A protein surface crowded with polar side chains is hard to bind. Its charges and amides are already well served by water, so a binder must replace the hydrogen bonds it displaces while also matching the shape of the surface. Such a site, with acidic and basic residues side by side, was presented here to a nanobody (VHH) by a GNAT family acetyltransferase from Lachnospiraceae.

Target sequence: MVLEKKPMLLKNLAVYGTNGSKSGMQYTLKKEGDMLAAYTFPAPFSFAYTDDRYKTREEFPWTEDGYDAAIAWINDQYENRKEEWLKAEKAGILKAKTHI

Starting nanobody: QVQLQESGGGLVQAGGSLRLSCAASGRTSSSYVMGWFRQAPGKEREFVAAITGYSGRTKYVDSVKGRFTISRDNSKNTVYLEMNSLKPEDTAVYYCGATTRGLTYADEEEFYKYWGQGTQVTVSS

In silico complex, binder last:
Amino acid sequence: MVLEKKPMLLKNLAVYGTNGSKSGMQYTLKKEGDMLAAYTFPAPFSFAYTDDRYKTREEFPWTEDGYDAAIAWINDQYENRKEEWLKAEKAGILKAKTHI
Amino acid sequence: QVQLQESGGGLVQAGGSLRLSCAASGRTSSSYVMGWFRQAPGKEREFVAAITGYSGRTKYVDSVKGRFTISRDNSKNTVYLEMNSLKPEDTAVYYCGATTRGLTYADEEEFYKYWGQGTQVTVSS
């Protein structure tokens, strides 16, 4: 499980968003319009520097139930695409070694 | 591992209606976008419709807009395609598929990880 449900004030999410990663998967939660948008994308580049074609997006109501659903969705994305994420992690590790 | 099984196909006269079902089993998930594709003899498989797992957002090929409705019941792990005002050109084998890539690329069959065996729809004039 990548993300456990945690108490969060939605207005803090609207201002700051939230990001995280696990084992080659990265994720972003942020407000887009009146909705909560959830994204997954591969390592190693930040959300802004990752090509849109590598991002997967779903949207949820801007509510506590929508936040819970977004967390569940991110966890499902991790589990259902594990080989993709592992491949991205290994490629990112190799790139880091060659730039040192 | 997800298994998909289509049902509800058959023979219908032009102007008629059919409802297809796609039952999912195994390691199912609300994060799959579920799609319908169809393949007429001698043609490539073409996109028909897709629906997201949570928000229920949909995408349709233009030729079926207003006639076909995709819907989803996550409690039954089942996706439906309600087909109205059927035309002979709708004749095809209809396939259900599942993708992890979201709705943006749901019309591209190469992003689908799982497929059903298909159900035949035949529309006579």

All structures and binding effects below came from computation rather than measurement. Residues were numbered sequentially along each chain, not by an antibody scheme. Each variant was compared with the parent sequence, the best design up to that point.

## Variant 1: position 105

The replacement p.Tyr105His, in the binder's CDR3 loop, left predicted binding essentially unchanged. Tyrosine had rested against target Arg53, whereas histidine hydrogen-bonded to that residue's backbone. Binder Arg101 lost its own bond to the same backbone, so gains and losses may have cancelled. The parent sequence was kept.

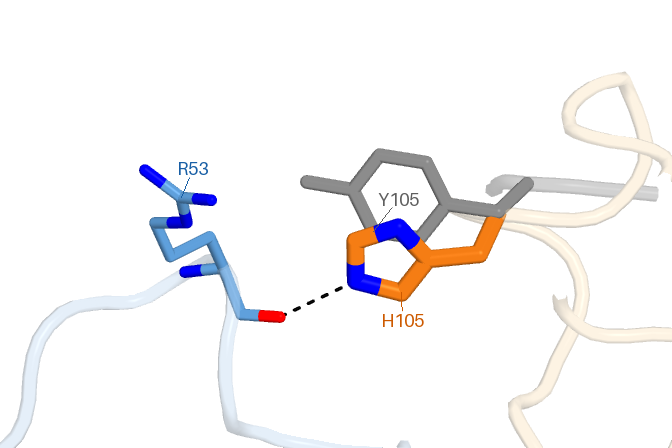
The replacement p.Tyr105His beside target Arg53, with the old side chain gray, the new one orange and the target blue. Only one of the repeated predictions is pictured each time, with dashes for its possible hydrogen bonds; the text goes by what most predictions agree on, which may be fewer bonds.

## Variant 2: positions 57 and 113

Combining p.Arg57Asn in CDR2 with p.Lys113Ser in CDR3 was predicted to weaken binding. Binder Arg57, though close to the target's own Arg57, had formed salt bridges with target Glu58 and Glu59; asparagine offered only a hydrogen bond to Glu59. The short Ser113 lost lysine's bond to the backbone of target Asn80. Either loss could have mattered, and neither replacement was kept.

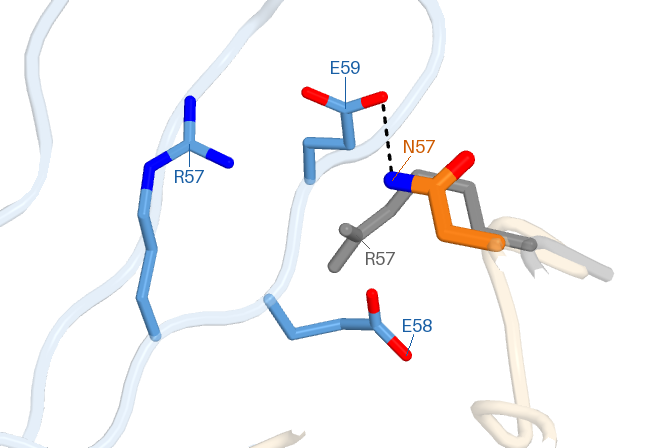
The replacement p.Arg57Asn with target Arg57, Glu58 and Glu59.

## Variant 3: position 31

With p.Ser31Ala in CDR1, the variant scored below the parent sequence and was dropped. Serine had nestled against Trp73 and Asp76 on a target helix and hydrogen-bonded to its Asn80. The variant could not be placed reliably, but since alanine lacks only the hydroxyl, that group probably mattered.

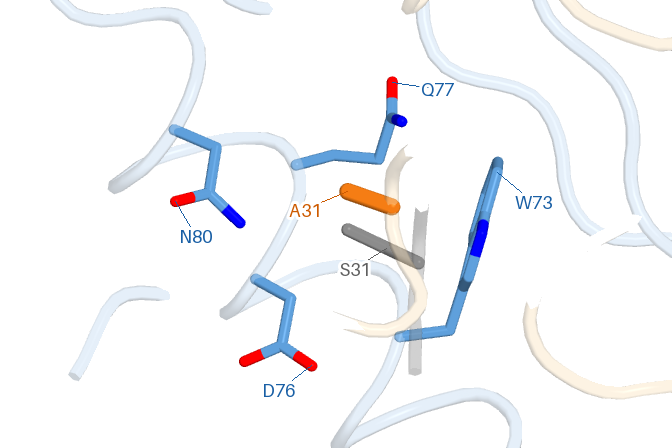
The replacement p.Ser31Ala with target Trp73, Asp76, Gln77 and Asn80.

## Variant 4: positions 55 and 101

The pair p.Ser55Arg in CDR2 and p.Arg101Met in CDR3 greatly reduced predicted binding and was discarded. Ser55 had hydrogen-bonded to target Glu58, and Arg101 to the backbone of target Arg53. No dependable complex emerged. Arginine may have been too bulky at 55, and methionine's side chain cannot donate a hydrogen bond, but the two effects were not separated.

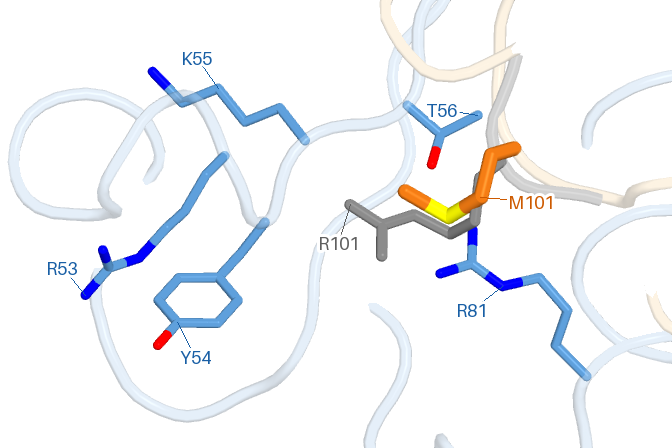
The replacement p.Arg101Met, overlaid on the parent's pose, near target Arg53, Thr56 and Arg81.

## Variant 5: positions 29 and 31

Together, the CDR1 replacements p.Ser29Lys and p.Ser31Tyr were computed to be unfavorable. The serines had hydrogen-bonded to target Asp76 and Asn80, respectively. Lysine might seem a natural partner for aspartate, but the variant's position on the target was uncertain, perhaps because larger side chains crowded the helix. Both serines stayed.

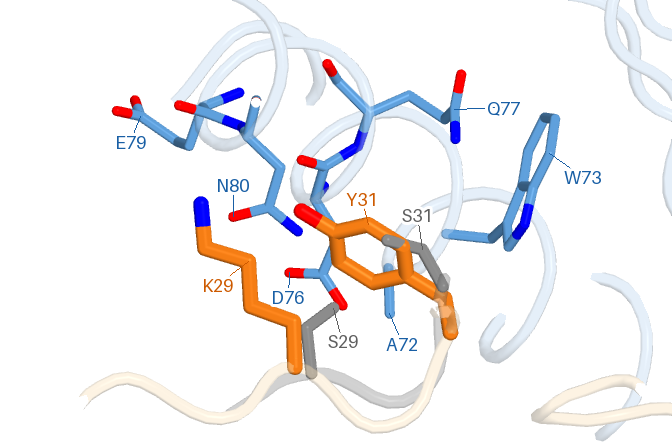
The replacements p.Ser29Lys and p.Ser31Tyr, overlaid on the parent's pose, near target Trp73, Asp76 and Asn80.

## Variant 6: position 31

After p.Ser31Thr, the modelled interaction got weaker. Threonine preserved the hydrogen bond to target Asn80 and the contact with Asp76 but no longer met Trp73, and binder Ser29 lost its bond to Asp76. A hydroxyl alone was apparently insufficient, and the extra methyl group may have shifted the loop. Serine was retained.

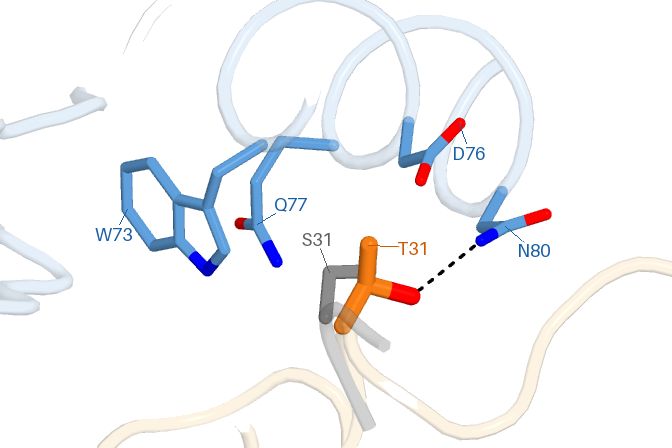
The replacement p.Ser31Thr with target Trp73, Asp76, Gln77 and Asn80.

## Variant 7: positions 101 and 113

A variant carrying p.Arg101Leu and p.Lys113Thr in CDR3 scored far below the parent sequence and was set aside. The two long, basic residues had hydrogen-bonded to the target backbone at Arg53 and Asn80. Their shorter substitutes plausibly could not do so, although there was no trustworthy pose to confirm this or to show which mattered more.

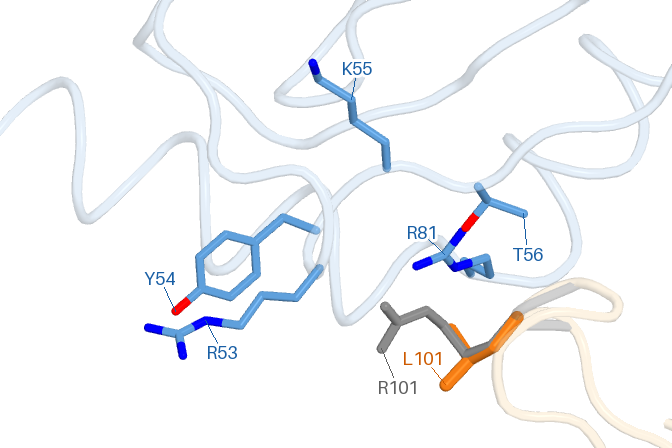
The replacement p.Arg101Leu, overlaid on the parent's pose, near target Arg53, Thr56 and Arg81.

## Variant 8: positions 29 and 32

Combining p.Ser29Asn with p.Tyr32Leu in CDR1 was predicted to strengthen binding. Where serine had hydrogen-bonded to target Asp76, the longer asparagine lay against Asp76 and bonded to Asn80. Leu32 only grazed Asn80, on which tyrosine had rested, and binder Thr52 gained contact with target Glu58. The new amide was a plausible source of the gain, but it was not tested alone. Both replacements entered the parent sequence.

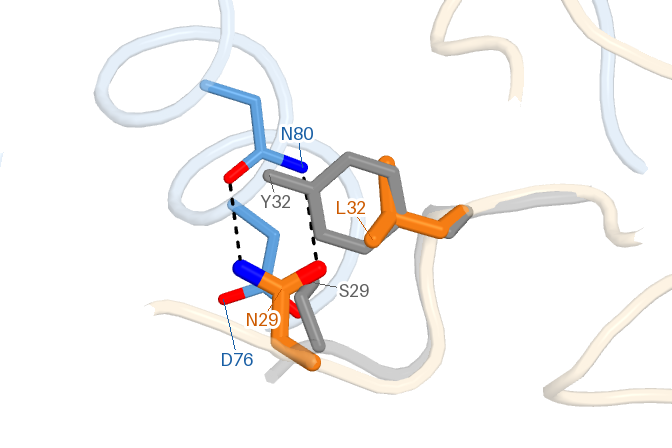
The replacements p.Ser29Asn and p.Tyr32Leu with target Asp76 and Asn80.

## Variant 9: position 100

In CDR3, p.Thr100Ile sharply reduced predicted binding and was rejected. Threonine had sat against target Asn80 and Arg81 while its backbone hydrogen-bonded to Gln77. The variant had no well-defined binding mode; a larger, purely hydrocarbon side chain probably suited these polar neighbors poorly.

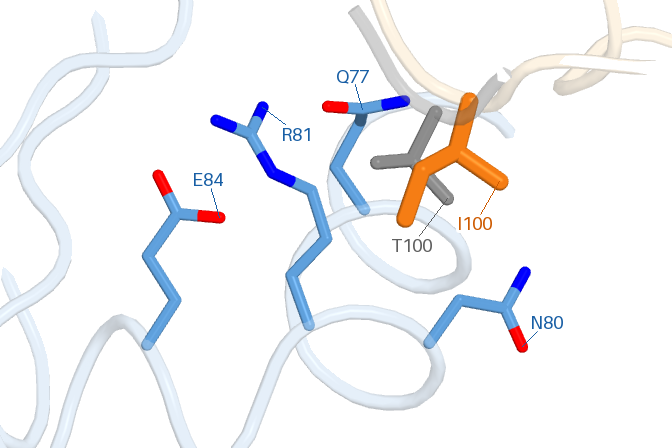
The replacement p.Thr100Ile with target Gln77, Asn80, Arg81 and Glu84.

## Variant 10: position 100

At the same position, p.Thr100Lys was computed to be strongly unfavorable. Lysine kept threonine's contacts and added a hydrogen bond to the backbone of target Asn80, while binder Lys113 lost its bond there. That exchange hardly explained so large a drop, though positive charge beside target Arg81 may have contributed. Threonine remained.

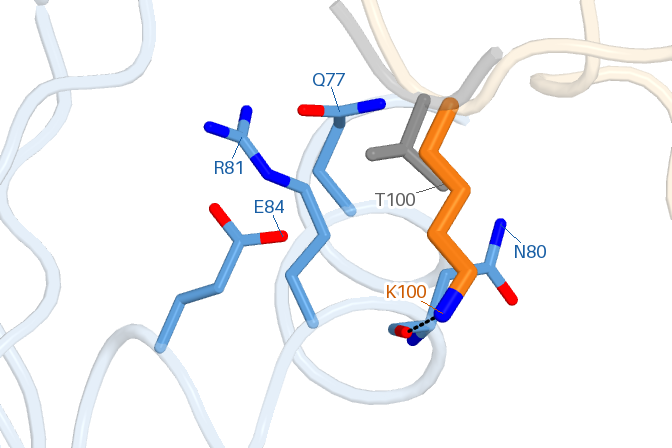
The replacement p.Thr100Lys with target Gln77, Asn80, Arg81 and Glu84.

## Variant 11: positions 54 and 100

With p.Tyr54Phe in CDR2 and p.Thr100Gly in CDR3, the modelled interaction got much weaker. In this parent, Tyr54 touched target Phe60, Ala69 and Trp73 and hydrogen-bonded to Asp76. Phenylalanine met Phe60, Pro61 and Ala69 but lacked the hydroxyl for that bond. Glycine kept the backbone bond to target Gln77 but gave up the packing against Asn80 and Arg81. Either change could have been costly, and both were dropped.

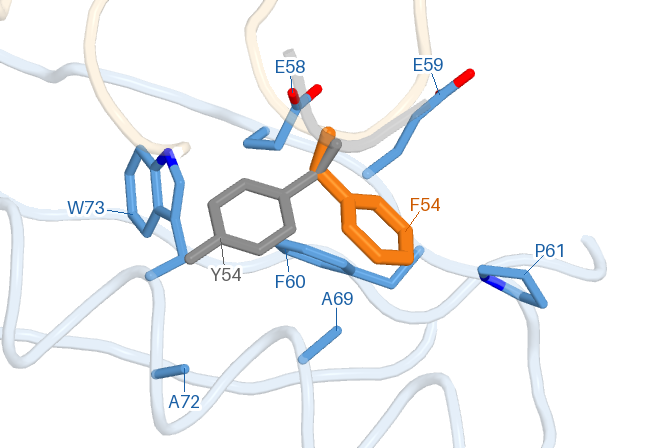
The replacement p.Tyr54Phe with target Phe60, Pro61, Ala69 and Trp73.

## Variant 12: positions 32 and 100

The pair p.Leu32Tyr in CDR1 and p.Thr100Asn in CDR3 improved predicted binding. The restored tyrosine again leaned on target Asn80. Asn100 kept threonine's contacts and added a hydrogen bond to Asn80, while binder Ser31 switched its bond from Asn80 to Gln77. A neutral amide can donate and accept hydrogen bonds without repelling target Arg81, which may have helped, as may the returning ring. Both were carried forward.

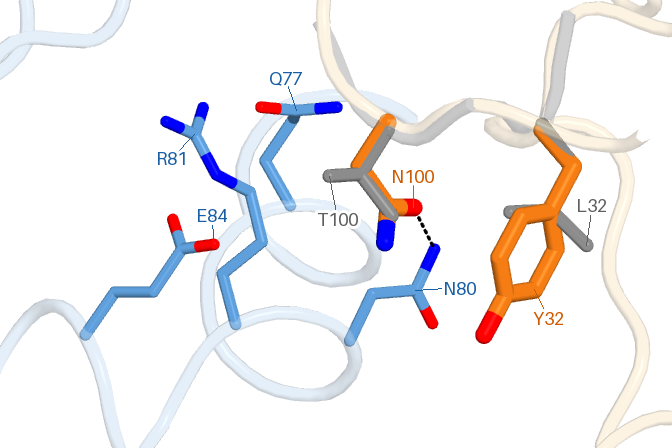
The replacements p.Leu32Tyr and p.Thr100Asn with target Gln77, Asn80 and Arg81.

## Variant 13: position 105

With p.Tyr105Trp in CDR3, the variant scored above the parent sequence and succeeded it. Tyrosine had contacted only target Arg53; tryptophan covered Asp52 as well and hydrogen-bonded to the backbone of Lys55. The broader indole ring, with its NH donor, probably fitted this patch better. Elsewhere, target Asp76 lost its bond with binder Tyr54 and gained bonds with binder Ser30.

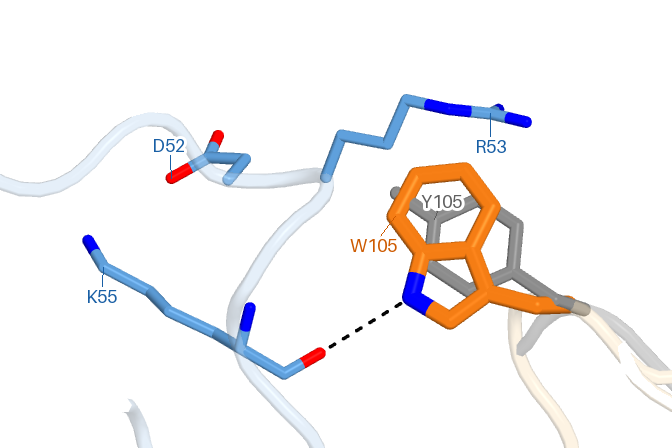
The replacement p.Tyr105Trp with target Asp52, Arg53 and Lys55.

## Variant 14: positions 32 and 54

Together, p.Tyr32Ser in CDR1 and p.Tyr54Gln in CDR2 were predicted to weaken binding greatly. Tyr32 had lain against target Asn80, and Tyr54 against the nonpolar Phe60 and Ala69. No convincing arrangement was found for the variant. Lost ring packing at either or both positions was a likely cause, and the tyrosines were kept.

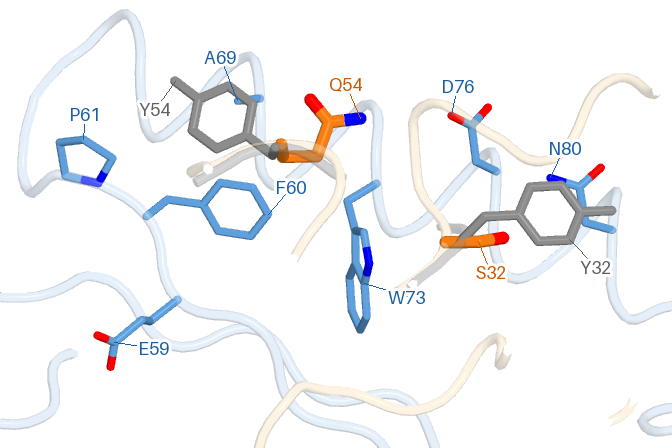
The replacements p.Tyr32Ser and p.Tyr54Gln with target Phe60, Ala69 and Asn80.

## Variant 15: position 105

The replacement p.Trp105Glu scored far below the parent sequence. Glutamate might have paired with target Arg53, but it only brushed that residue and lost tryptophan's contacts with Asp52 and Lys55. Binder Ser30 and Ser31 also lost hydrogen bonds. Since histidine, tyrosine and tryptophan all fared better, a ring seemed more useful here than negative charge. Tryptophan stayed.

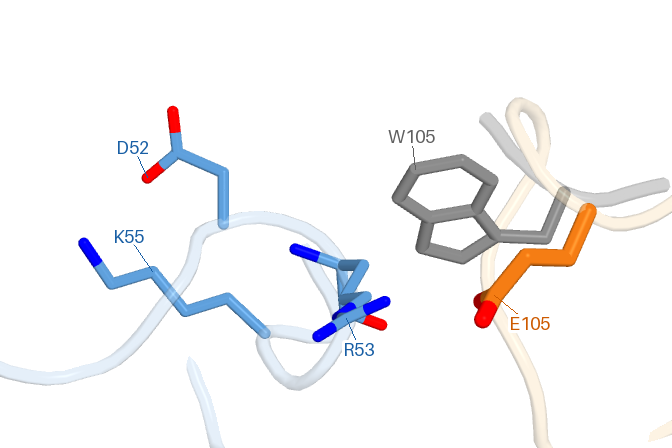
The replacement p.Trp105Glu with target Asp52, Arg53 and Lys55.

## Variant 16: position 55

In CDR2, p.Ser55Asp was computed to be highly unfavorable and was not adopted. Serine had hydrogen-bonded to Glu58 on a target strand. The variant could not be positioned with confidence, but a carboxylate in place of the hydroxyl would be expected to lose that bond and repel Glu58 and Glu59.

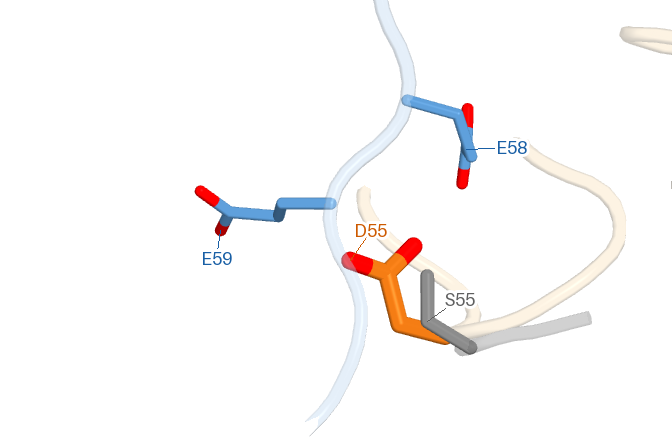
The replacement p.Ser55Asp with target Glu58 and Glu59.

## What the predictions favored

The best design was variant 13, which carried p.Ser29Asn, p.Thr100Asn and p.Tyr105Trp. It scored far above the starting nanobody, and its interface was modelled with confidence.

Final nanobody: QVQLQESGGGLVQAGGSLRLSCAASGRTNSSYVMGWFRQAPGKEREFVAAITGYSGRTKYVDSVKGRFTISRDNSKNTVYLEMNSLKPEDTAVYYCGATNRGLTWADEEEFYKYWGQGTQVTVSS

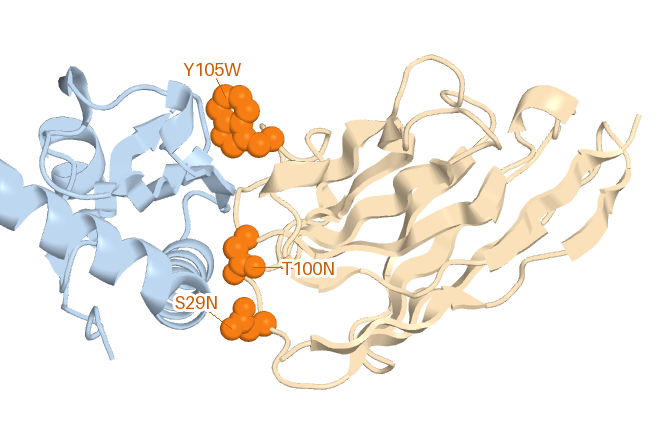
The final complex, with the target pale blue, the binder pale orange and side chains that differ from the start as orange spheres.

Along the target helix from Asp76 to Arg81, the predictions favored compact, neutral hydrogen-bonding residues: binder Asn29, Ser30, Ser31 and Asn100, with Tyr32 alongside. Near target Glu58 and Glu59, they favored a small hydroxyl at binder position 55 and, less certainly, arginine at 57. Aromatic rings supplied packing, with Tyr54 on target Phe60 and Ala69, and Trp105 on target Asp52 and Arg53. Binder Glu108, Glu110 and Phe111 also engaged Arg53 but were never varied. The long donors Arg101 and Lys113 reached the target backbone, although they were only replaced in paired changes.

The clearest things to avoid, by these predictions, were alanine or threonine at binder position 31, isoleucine or lysine at 100, and acidic side chains at 55 or 105. An opposite charge nearby was no guarantee of a gain: this target appeared to want side chains whose size and hydrogen bonding matched each local patch.